Tuning an antibody against a DUF1330 domain-containing protein

The target is a DUF1330 domain-containing protein: MSAYIIFDIEVHDQRGYEEYRRLGAPTLATYGGRFLVRGGEAHTIEGSWSPKRVIVLEFDSISQARAWHQSAEYQAAREIRDRTAHSVGIIVQGT

The starting binder is an antibody Fv: VH: QVQLQESGAELMKPGASVKLSCKTSGYDILDYPIEWLKQRPGHGLEWVGEIDPELKTTKYNEKFKGRATFTADTSSNMAYMQLSSLTTEDSAIYYCARLKELTIFGLGYWGQGTSVTVSS VL: DIVMTQSPSSLSVSAGEKVTLSCKSSQSLYNSDFKENLLAWYQQKPGQAPKLLIYGASTRDSGVPDRFTGSGSGTDFTLTISSVQAEDLAVYYCQNFFETPYTFGAGTKLELK

In silico complex, binder last:
């Protein structure tokens, strides 16, 4: 069963975030990660959540999703993201 | 196989607007920005700007700001450049181009170029 | 804007000779996050789109012959062709990728005698 990583990202340094994407996006393939949502237009349907940049990634398992997130190569890219954006994220088990 | 295919030659009058297209294939247009370039005879290459379809951002060379507009239609894998208030100095070949890879800082894929001629 | 200065503007050489093309930037092109100089070299033959030769100042693109060598760092860069062949007749451009606008040099035209 697939697993998902969901990010909501508020970018405050556009140039630095572009560097994060250049380094981070290529790290997905080794772990079988695939984009389902890449900052697509988001519409609030309930509550007061105001999403900024929503990313949804699909993996074959929670183990693969966690392995990608904890990988040295992704964590190196994440250091750039952490200084250029605010991010929240979760891993969700699919059905 | 990554390909960028540009629209055909344009013959324009001063003051008009032109819209050039760049059809991408062999990759998801959301994966890379599209760069636009101008080449006049005897003037070399000039960066016009870029559109990033994923981040929904545009960057323009100041020389073209206000006259150049970039758009993209991600469902059809199309990028566009509109250039308004044309003068004879806008007569050039215009290219769309893409990075070789995200971690490679070099334009590895180029369209064939669109010739724009502006004459009175 | 980063100014890219290429020299010479043109040169004529005999086949088999070594040539060295200069590209100088008005500021350093070194990016500390990528740990490389963000400079590219292109070859443009008549009637064709430019072709990427070198990126990162010194890395050959796939399929580019070994006779093409990029070198330099900071603000001073060179493209060397160790043994010029007839097919190398072209204009050569360098490009800044350090920051927008991603400016080009004016080009060096290589002609064979």
């Amino acid at each position: 069963m697939s697993a998902y990583i969901i990010f909501d990202i508020e970018v405050h340094d556009q140039r630095g975030y572009e560097e994060y994407r250049r380094l981070g996006a290529p790290t997905l393939a080794t772990y079988g990660g695939r984009f389902l949502v890449r900052g697509g237009e988001a519409h609030t349907i309930e509550g007061s959540w105001s999403p900024k940049r929503v990313i949804v990634l699909e993996f074959d398992s929670i183990s693969q999703a966690r392995a990608w997130h904890q990988s040295a190569e992704y964590q190196a890219a994440r250091e750039i993201r952490d200084r250029t954006a605010h991010s929240v994220g979760i891993i969700v088990q699919g059905t | 196989q990554v390909q960028l295919q540009e629209s055909g030659a344009e013959l324009m009058k001063p003051g008009a607007s032109v819209k050039l297209s760049c059809k991408t294939s062999g990759y998801d247009i959301l994966d890379y920005p599209i760069e636009w370039l101008k080449q006049r005879p005897g003037h070399g290459l000039e960066w016009v700007g870029e559109i990033d379809p994923e981040l929904k951002t545009t960057k323009y060379n100041e020389k073209f700001k206000g006259r150049a507009t970039f758009t993209a239609d991600t469902s059809s894998n199309m990028a566009y450049m509109q250039l308004s208030s044309l003068t004879t100095e806008d007569s050039a070949i215009y290219y769309c181009a893409r990075l070789k890879e995200l971690t490679i800082f070099g334009l590895g894929y180029w369209g064939q170029g669109t010739s724009v001629t502006v004459s009175s | 804007d980063i100014v890219m200065t290429q020299s010479p503007s043109s040169l004529s050489v005999s086949a088999g000779e070594k040539v060295t093309l200069s590209c100088k930037s008005s500021q350093s092109l070194y990016n500390s996050d990528f740990k490389e100089n963000l400079l590219a070299w292109y070859q443009q033959k008549p009637g064709q789109a430019p072709k990427l030769l070198i990126y990162g100042a010194s890395t050959r693109d796939s399929g580019v012959p070994d006779r093409f060598t990029g070198s330099g760092s900071g603000t001073d860069f060179t493209l060397t062709i160790s043994s010029v062949q007839a097919e190398d007749l072209a204009v050569y451009y360098c490009q800044n990728f350090f920051e927008t606008p991603y400016t080009f040099g004016a080009g060096t035209k290589l002609e064979l005698k």

The site is highly charged. A helical stretch of the target presents Arg15, Glu18, Glu19, Arg21 and Arg22 alongside Tyr17, Leu23 and Pro26. Arg38 and Arg53 lie on strands, and Ile80 and Arg83 on another helical segment.

Binder residues are marked HC (heavy chain) or LC (light chain) and numbered sequentially along each chain; unmarked residues are the target's. All structures here are predicted, and the binding outcomes are computed from them rather than measured. Each mutant is built on the best design so far and compared with it, and its mutations carry forward only where stated.

What does HC F105I + LC N31Q do? HC Phe105, in CDR-H3, rests against Arg22, and LC Asn31, in CDR-L1, hydrogen-bonds to Glu19. The pair is predicted to diminish binding. LC Gln31 keeps that hydrogen bond, but HC Ile105 only grazes Arg22. Losses elsewhere include the backbone hydrogen bond from HC Leu102 to Arg22 and the salt bridge from LC Glu99 to Arg15, suggesting that one or both mutations shift the neighboring loops.

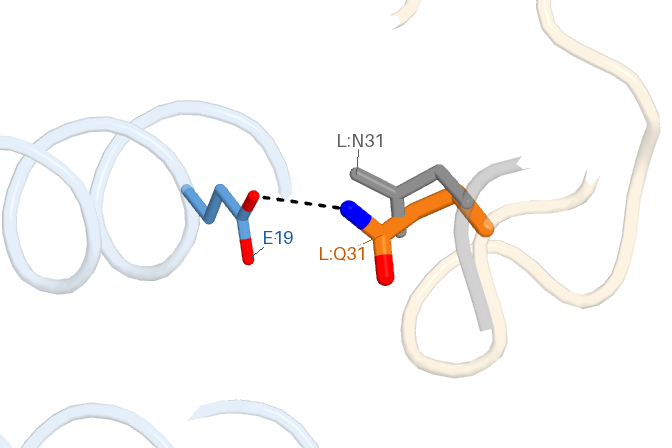
LC N31Q beside Glu19, with the old side chain in gray, the new one in orange and the target in blue. Only one of the repeated predictions is pictured each time, with dashes for its possible hydrogen bonds; the text counts only contacts that most of the models share.

How does LC D33Y fare? LC Asp33, in CDR-L1, forms a salt bridge with Arg83 and touches Ile80, while lying against the similarly charged Glu19. Tyrosine is expected to hurt. Its ring contacts Glu19 and Ile80 but does not engage Arg83, so removing the repulsion apparently fails to repay the lost polar contact.

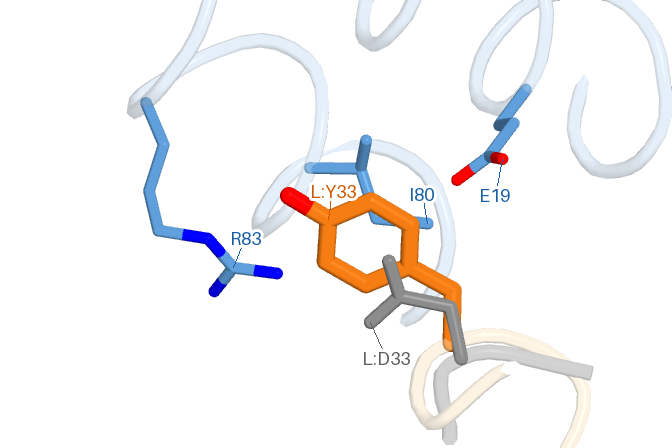
LC D33Y with Glu19, Ile80 and Arg83.

What happens with HC E54Y? HC Glu54, in CDR-H2, makes salt bridges to Arg21 and Arg53 and lies against Arg38. This mutation is predicted to be strongly deleterious. The antibody can no longer be placed reliably on the target, probably because a bulky, neutral ring cannot stand in for a carboxylate among clustered arginines.

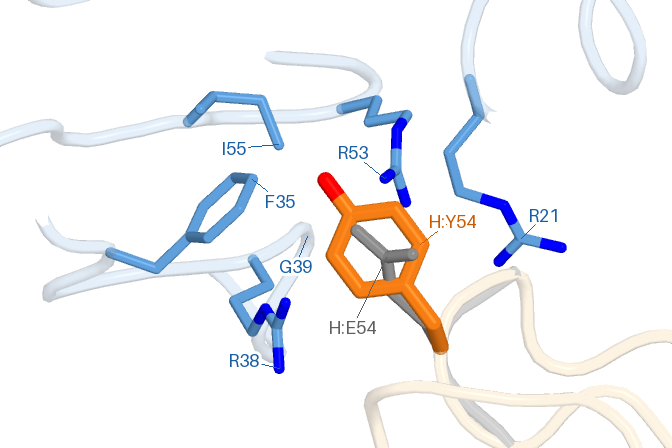
HC E54Y, overlaid on the earlier design's pose, near Arg21, Arg38 and Arg53.

What follows from HC D31Q + LC Y102E? HC Asp31, in CDR-H1, pairs with Arg38, while LC Tyr102, in CDR-L3, just brushes Arg22. Together the mutations are predicted to destabilize the complex. HC Gln31 hardly reaches Arg38, and LC Glu102 finds no lasting partner. HC Glu54 gains a bridge to Arg38, but HC Leu30 stops packing there and LC Glu99 loses its bridge to Arg15. Neutralizing HC Asp31 is a plausible cause, though the two effects cannot be separated.

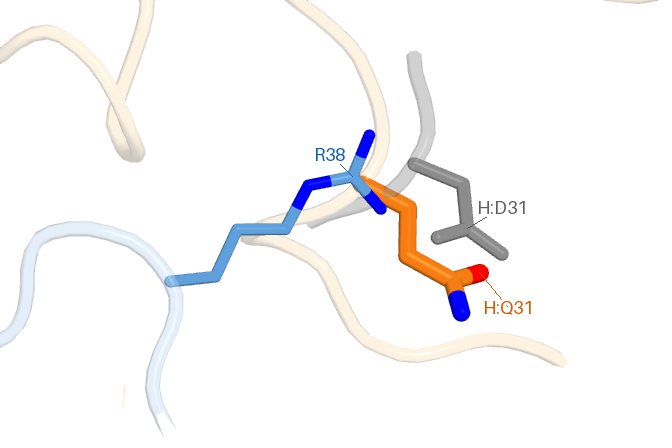
HC D31Q beside Arg38.

What about HC P33I + HC L55I? HC Pro33, in CDR-H1, has only a glancing contact with Arg21, whereas HC Leu55, in CDR-H2, nestles against Tyr17, Arg21 and Arg53. The combination is expected to hurt badly, and no dependable binding pose emerges. Isoleucine branches closer to the backbone than leucine and may fit poorly, or the proline may be needed to shape its loop.

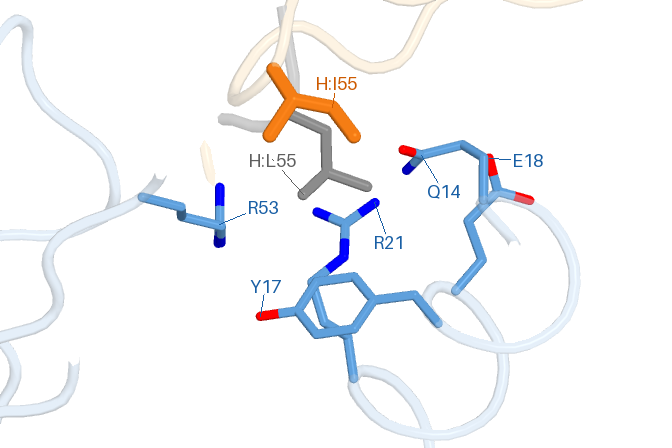
HC L55I near Tyr17, Arg21 and Arg53.

How does LC D33N + LC F98Y compare? LC Asp33 sits by Glu19, Ile80 and Arg83, and LC Phe98, in CDR-L3, hydrogen-bonds to Arg15 through its backbone. These mutations are predicted to boost binding, and both carry forward. LC Asn33 hydrogen-bonds to both Glu19 and Arg83 and still touches Ile80, while LC Tyr98 keeps the backbone bond. The amide likely relieves the charge repulsion without giving up Arg83 as LC D33Y does, although LC Tyr98 may also contribute.

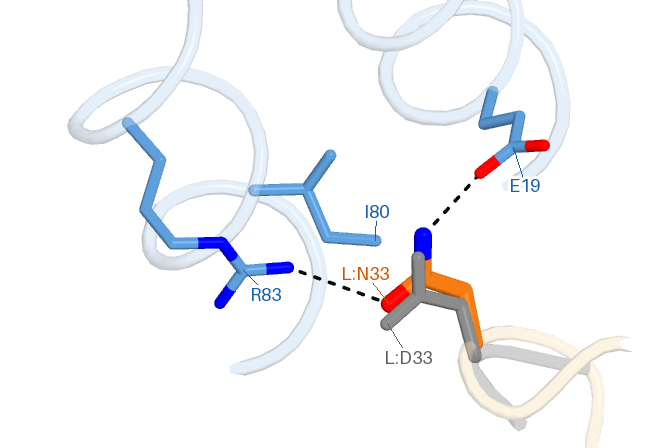
LC D33N with Glu19, Ile80 and Arg83.

What is the effect of HC F105P? The ring of HC Phe105 lies against Arg22. Proline is predicted to be beneficial and joins the best design so far. It makes no persistent target contact itself, but HC Leu99 now packs against Arg22. Proline may set CDR-H3 in a favorable shape or make room for that leucine, a contact the earlier isoleucine mutant does not gain.

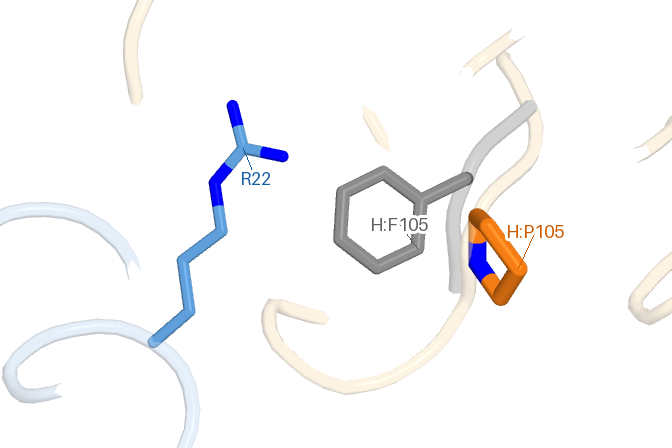
HC F105P beside Arg22.

Where does LC F34N + LC Y98F lead? LC Phe34, in CDR-L1, covers Glu19, Arg22 and Leu23, and LC Tyr98, here returned to phenylalanine, bonds to Arg15 through its backbone. The pair is predicted to diminish binding sharply, leaving the binding mode uncertain. A small amide probably cannot replace the ring's broad nonpolar surface, but the reversion may share the blame.

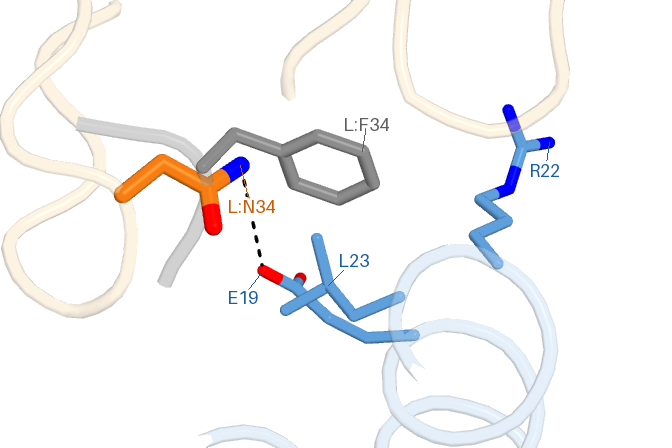
LC F34N with Glu19, Arg22 and Leu23.

What does HC L30D change? HC Leu30, in CDR-H1, leans on Arg38. Aspartate is predicted to be deleterious. It only skims Arg21 and Arg38 and forms no salt bridge with either. Arginine offers a hydrocarbon stem as well as a charge, and this position seems better placed for packing than for ion pairing.

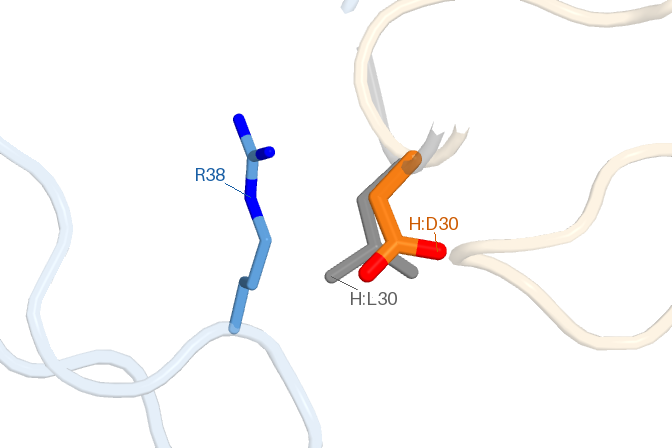
HC L30D beside Arg38.

How does the complex respond to HC E50P + HC T57G? In CDR-H2, HC Glu50 lies near the like charge of Glu18, and HC Thr57 lightly touches Gln14 and Glu18. The mutations are predicted to destabilize the complex severely, and the modelled pose is too uncertain to read. Proline restricts the backbone and glycine loosens it, so a distorted loop may outweigh any relief from repulsion.

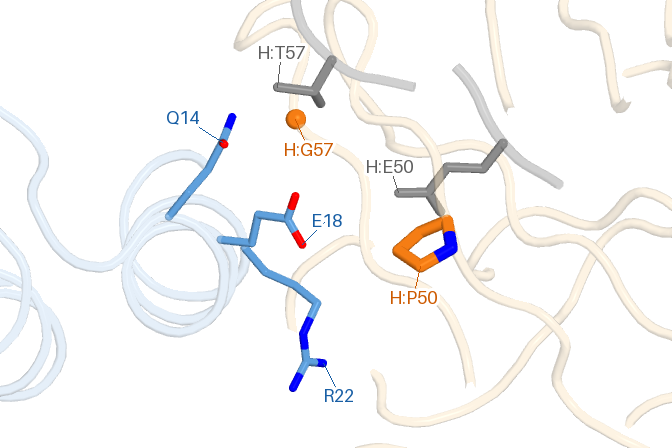
HC E50P + HC T57G with Gln14, Glu18 and Arg22.

What comes of HC D52S + HC L99T? HC Asp52, in CDR-H2, forms a salt bridge with Arg21, and HC Leu99, in CDR-H3, contacts Arg22. This pair is expected to hurt greatly, with no trustworthy bound arrangement. The small hydroxyl side chains presumably give up both the charge pairing and the packing, though their shares of the loss are unknown.

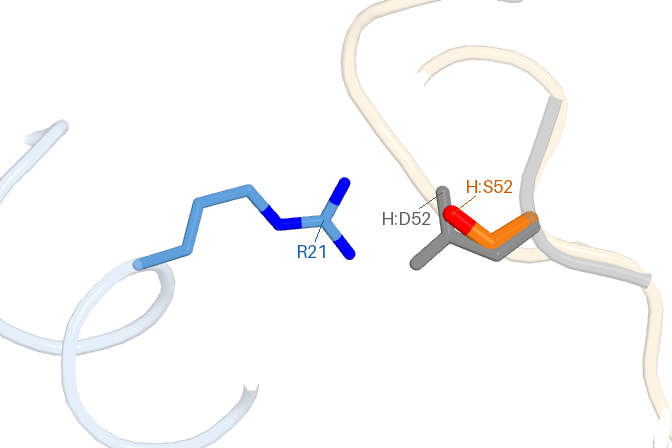
HC D52S, overlaid on the earlier design's pose, beside Arg21.

What would you expect from HC D31E + LC N33S? HC Asp31 pairs with Arg38, and LC Asn33 links Glu19 and Arg83 while touching Ile80. The change is predicted to be highly deleterious. HC Glu31 keeps its salt bridge, but LC Ser33 holds only Glu19. HC Asp28 and HC Leu30 also lose their hold on Arg38, although HC Glu54 gains contacts with Arg38 and Arg53. Serine may be too short to reach Arg83, and the longer glutamate may displace its CDR-H1 neighbors.

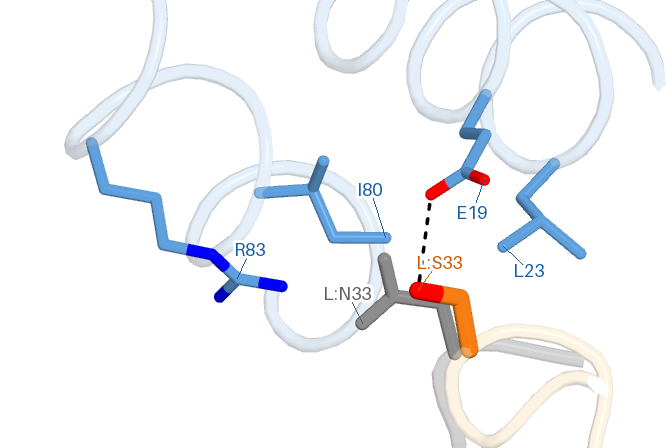
LC N33S near Glu19, Ile80 and Arg83.

How does HC D31Y + LC F34Y turn out? HC Asp31 supplies a negative charge to Arg38, and LC Phe34 lies across Glu19, Arg22 and Leu23. The two tyrosines are predicted to diminish binding greatly, and no reliable contacts can be assigned. The cause could be the missing charge, an added hydroxyl crowding the helix, or both.

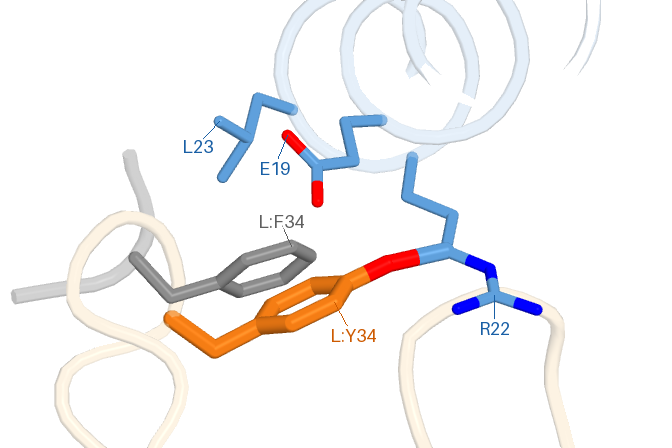
LC F34Y with Glu19, Arg22 and Leu23.

What happens with HC L55N + LC E99L? HC Leu55 now sits against Tyr17 and Arg21, and LC Glu99, in CDR-L3, pairs with Arg15. These mutations are predicted to destabilize the complex markedly, and the antibody's placement becomes unclear. Each plausibly mismatches its surroundings, one putting a polar group in a packing role and the other a hydrocarbon in place of a salt bridge.

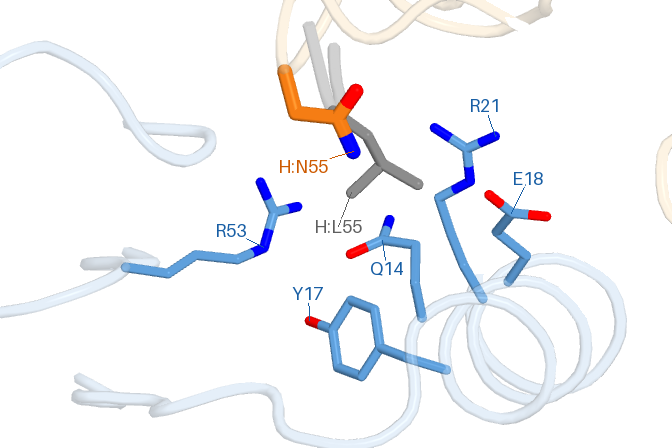
HC L55N, overlaid on the earlier design's pose, near Tyr17, Glu18 and Arg21.

What does HC D28S + LC F34W do? HC Asp28, in CDR-H1, forms a salt bridge with Arg38, and LC Phe34 contacts Glu19, Arg22 and Leu23. The pair is expected to hurt substantially. HC Ser28 has no stable target contact, and LC Trp34 keeps Arg22 and Leu23 but not Glu19. HC Glu50 gains a bridge to Arg22, while HC Leu30 stops packing against Arg38. The larger ring may shift the fit, or the serine may loosen CDR-H1.

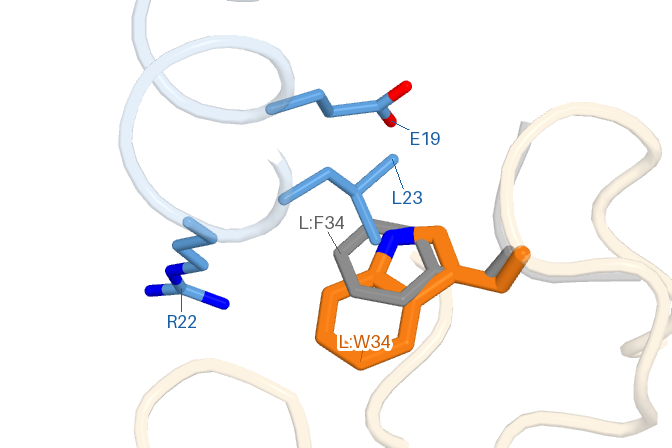
LC F34W with Glu19, Arg22 and Leu23.

How does HC L30I + LC F97L fare? HC Leu30 rests on Arg38, while LC Phe97, in CDR-L3, has no consistent contact with the target. The pair is predicted to stabilize the complex and is kept. HC Ile30 preserves the packing, and LC Leu97 stays off the target. Arg38 gains a salt bridge from HC Glu54 and loses the one from HC Asp28. Subtle repacking is possible, but the contacts do not clearly explain the gain.

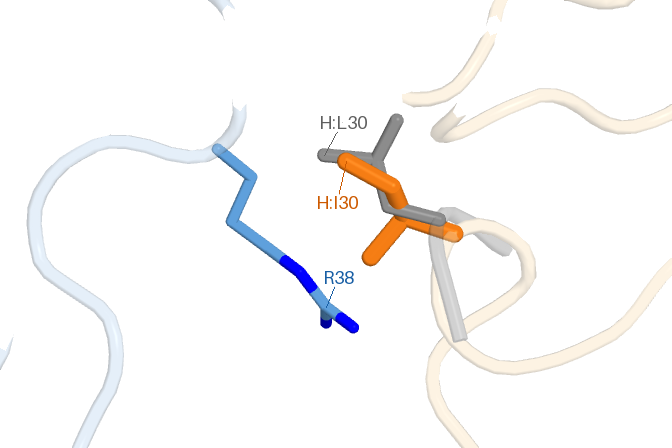
HC L30I beside Arg38.

The best design overall carries HC L30I + HC F105P + LC D33N + LC F97L + LC F98Y and is predicted to bind far better than the start: VH: QVQLQESGAELMKPGASVKLSCKTSGYDIIDYPIEWLKQRPGHGLEWVGEIDPELKTTKYNEKFKGRATFTADTSSNMAYMQLSSLTTEDSAIYYCARLKELTIPGLGYWGQGTSVTVSS VL: DIVMTQSPSSLSVSAGEKVTLSCKSSQSLYNSNFKENLLAWYQQKPGQAPKLLIYGASTRDSGVPDRFTGSGSGTDFTLTISSVQAEDLAVYYCQNLYETPYTFGAGTKLELK

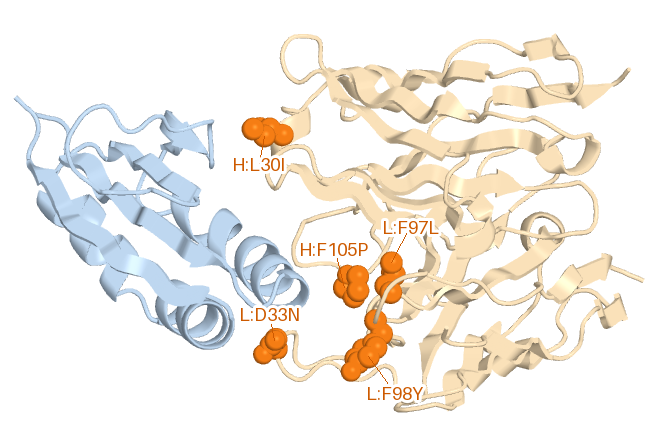
The final complex, with the target in pale blue, the binder in pale orange and the side chains changed from the start as orange spheres.

For this target, the predictions favor well-placed acids facing the arginines: HC Glu54 among Arg21, Arg38 and Arg53, HC Asp52 at Arg21, HC Asp31 at Arg38 and LC Glu99 at Arg15. Beside them they favor nonpolar packing, with HC Ile30 on Arg38, HC Leu55 on Tyr17 and Arg21, and LC Phe34 on Glu19, Arg22 and Leu23. Between the opposite charges of Glu19 and Arg83 they favor a neutral amide, LC Asn33, and in CDR-H3 they favor HC Pro105, which appears to act indirectly. Many of these preferences rest on paired mutations and are therefore tentative.

The predictions argue against replacing those acids with neutral residues, adding an acid at HC position 30 merely because an arginine is near, or dropping the polar contact to Arg83. They also suggest caution in changing the size or polarity of LC Phe34 and in introducing proline and glycine into CDR-H2.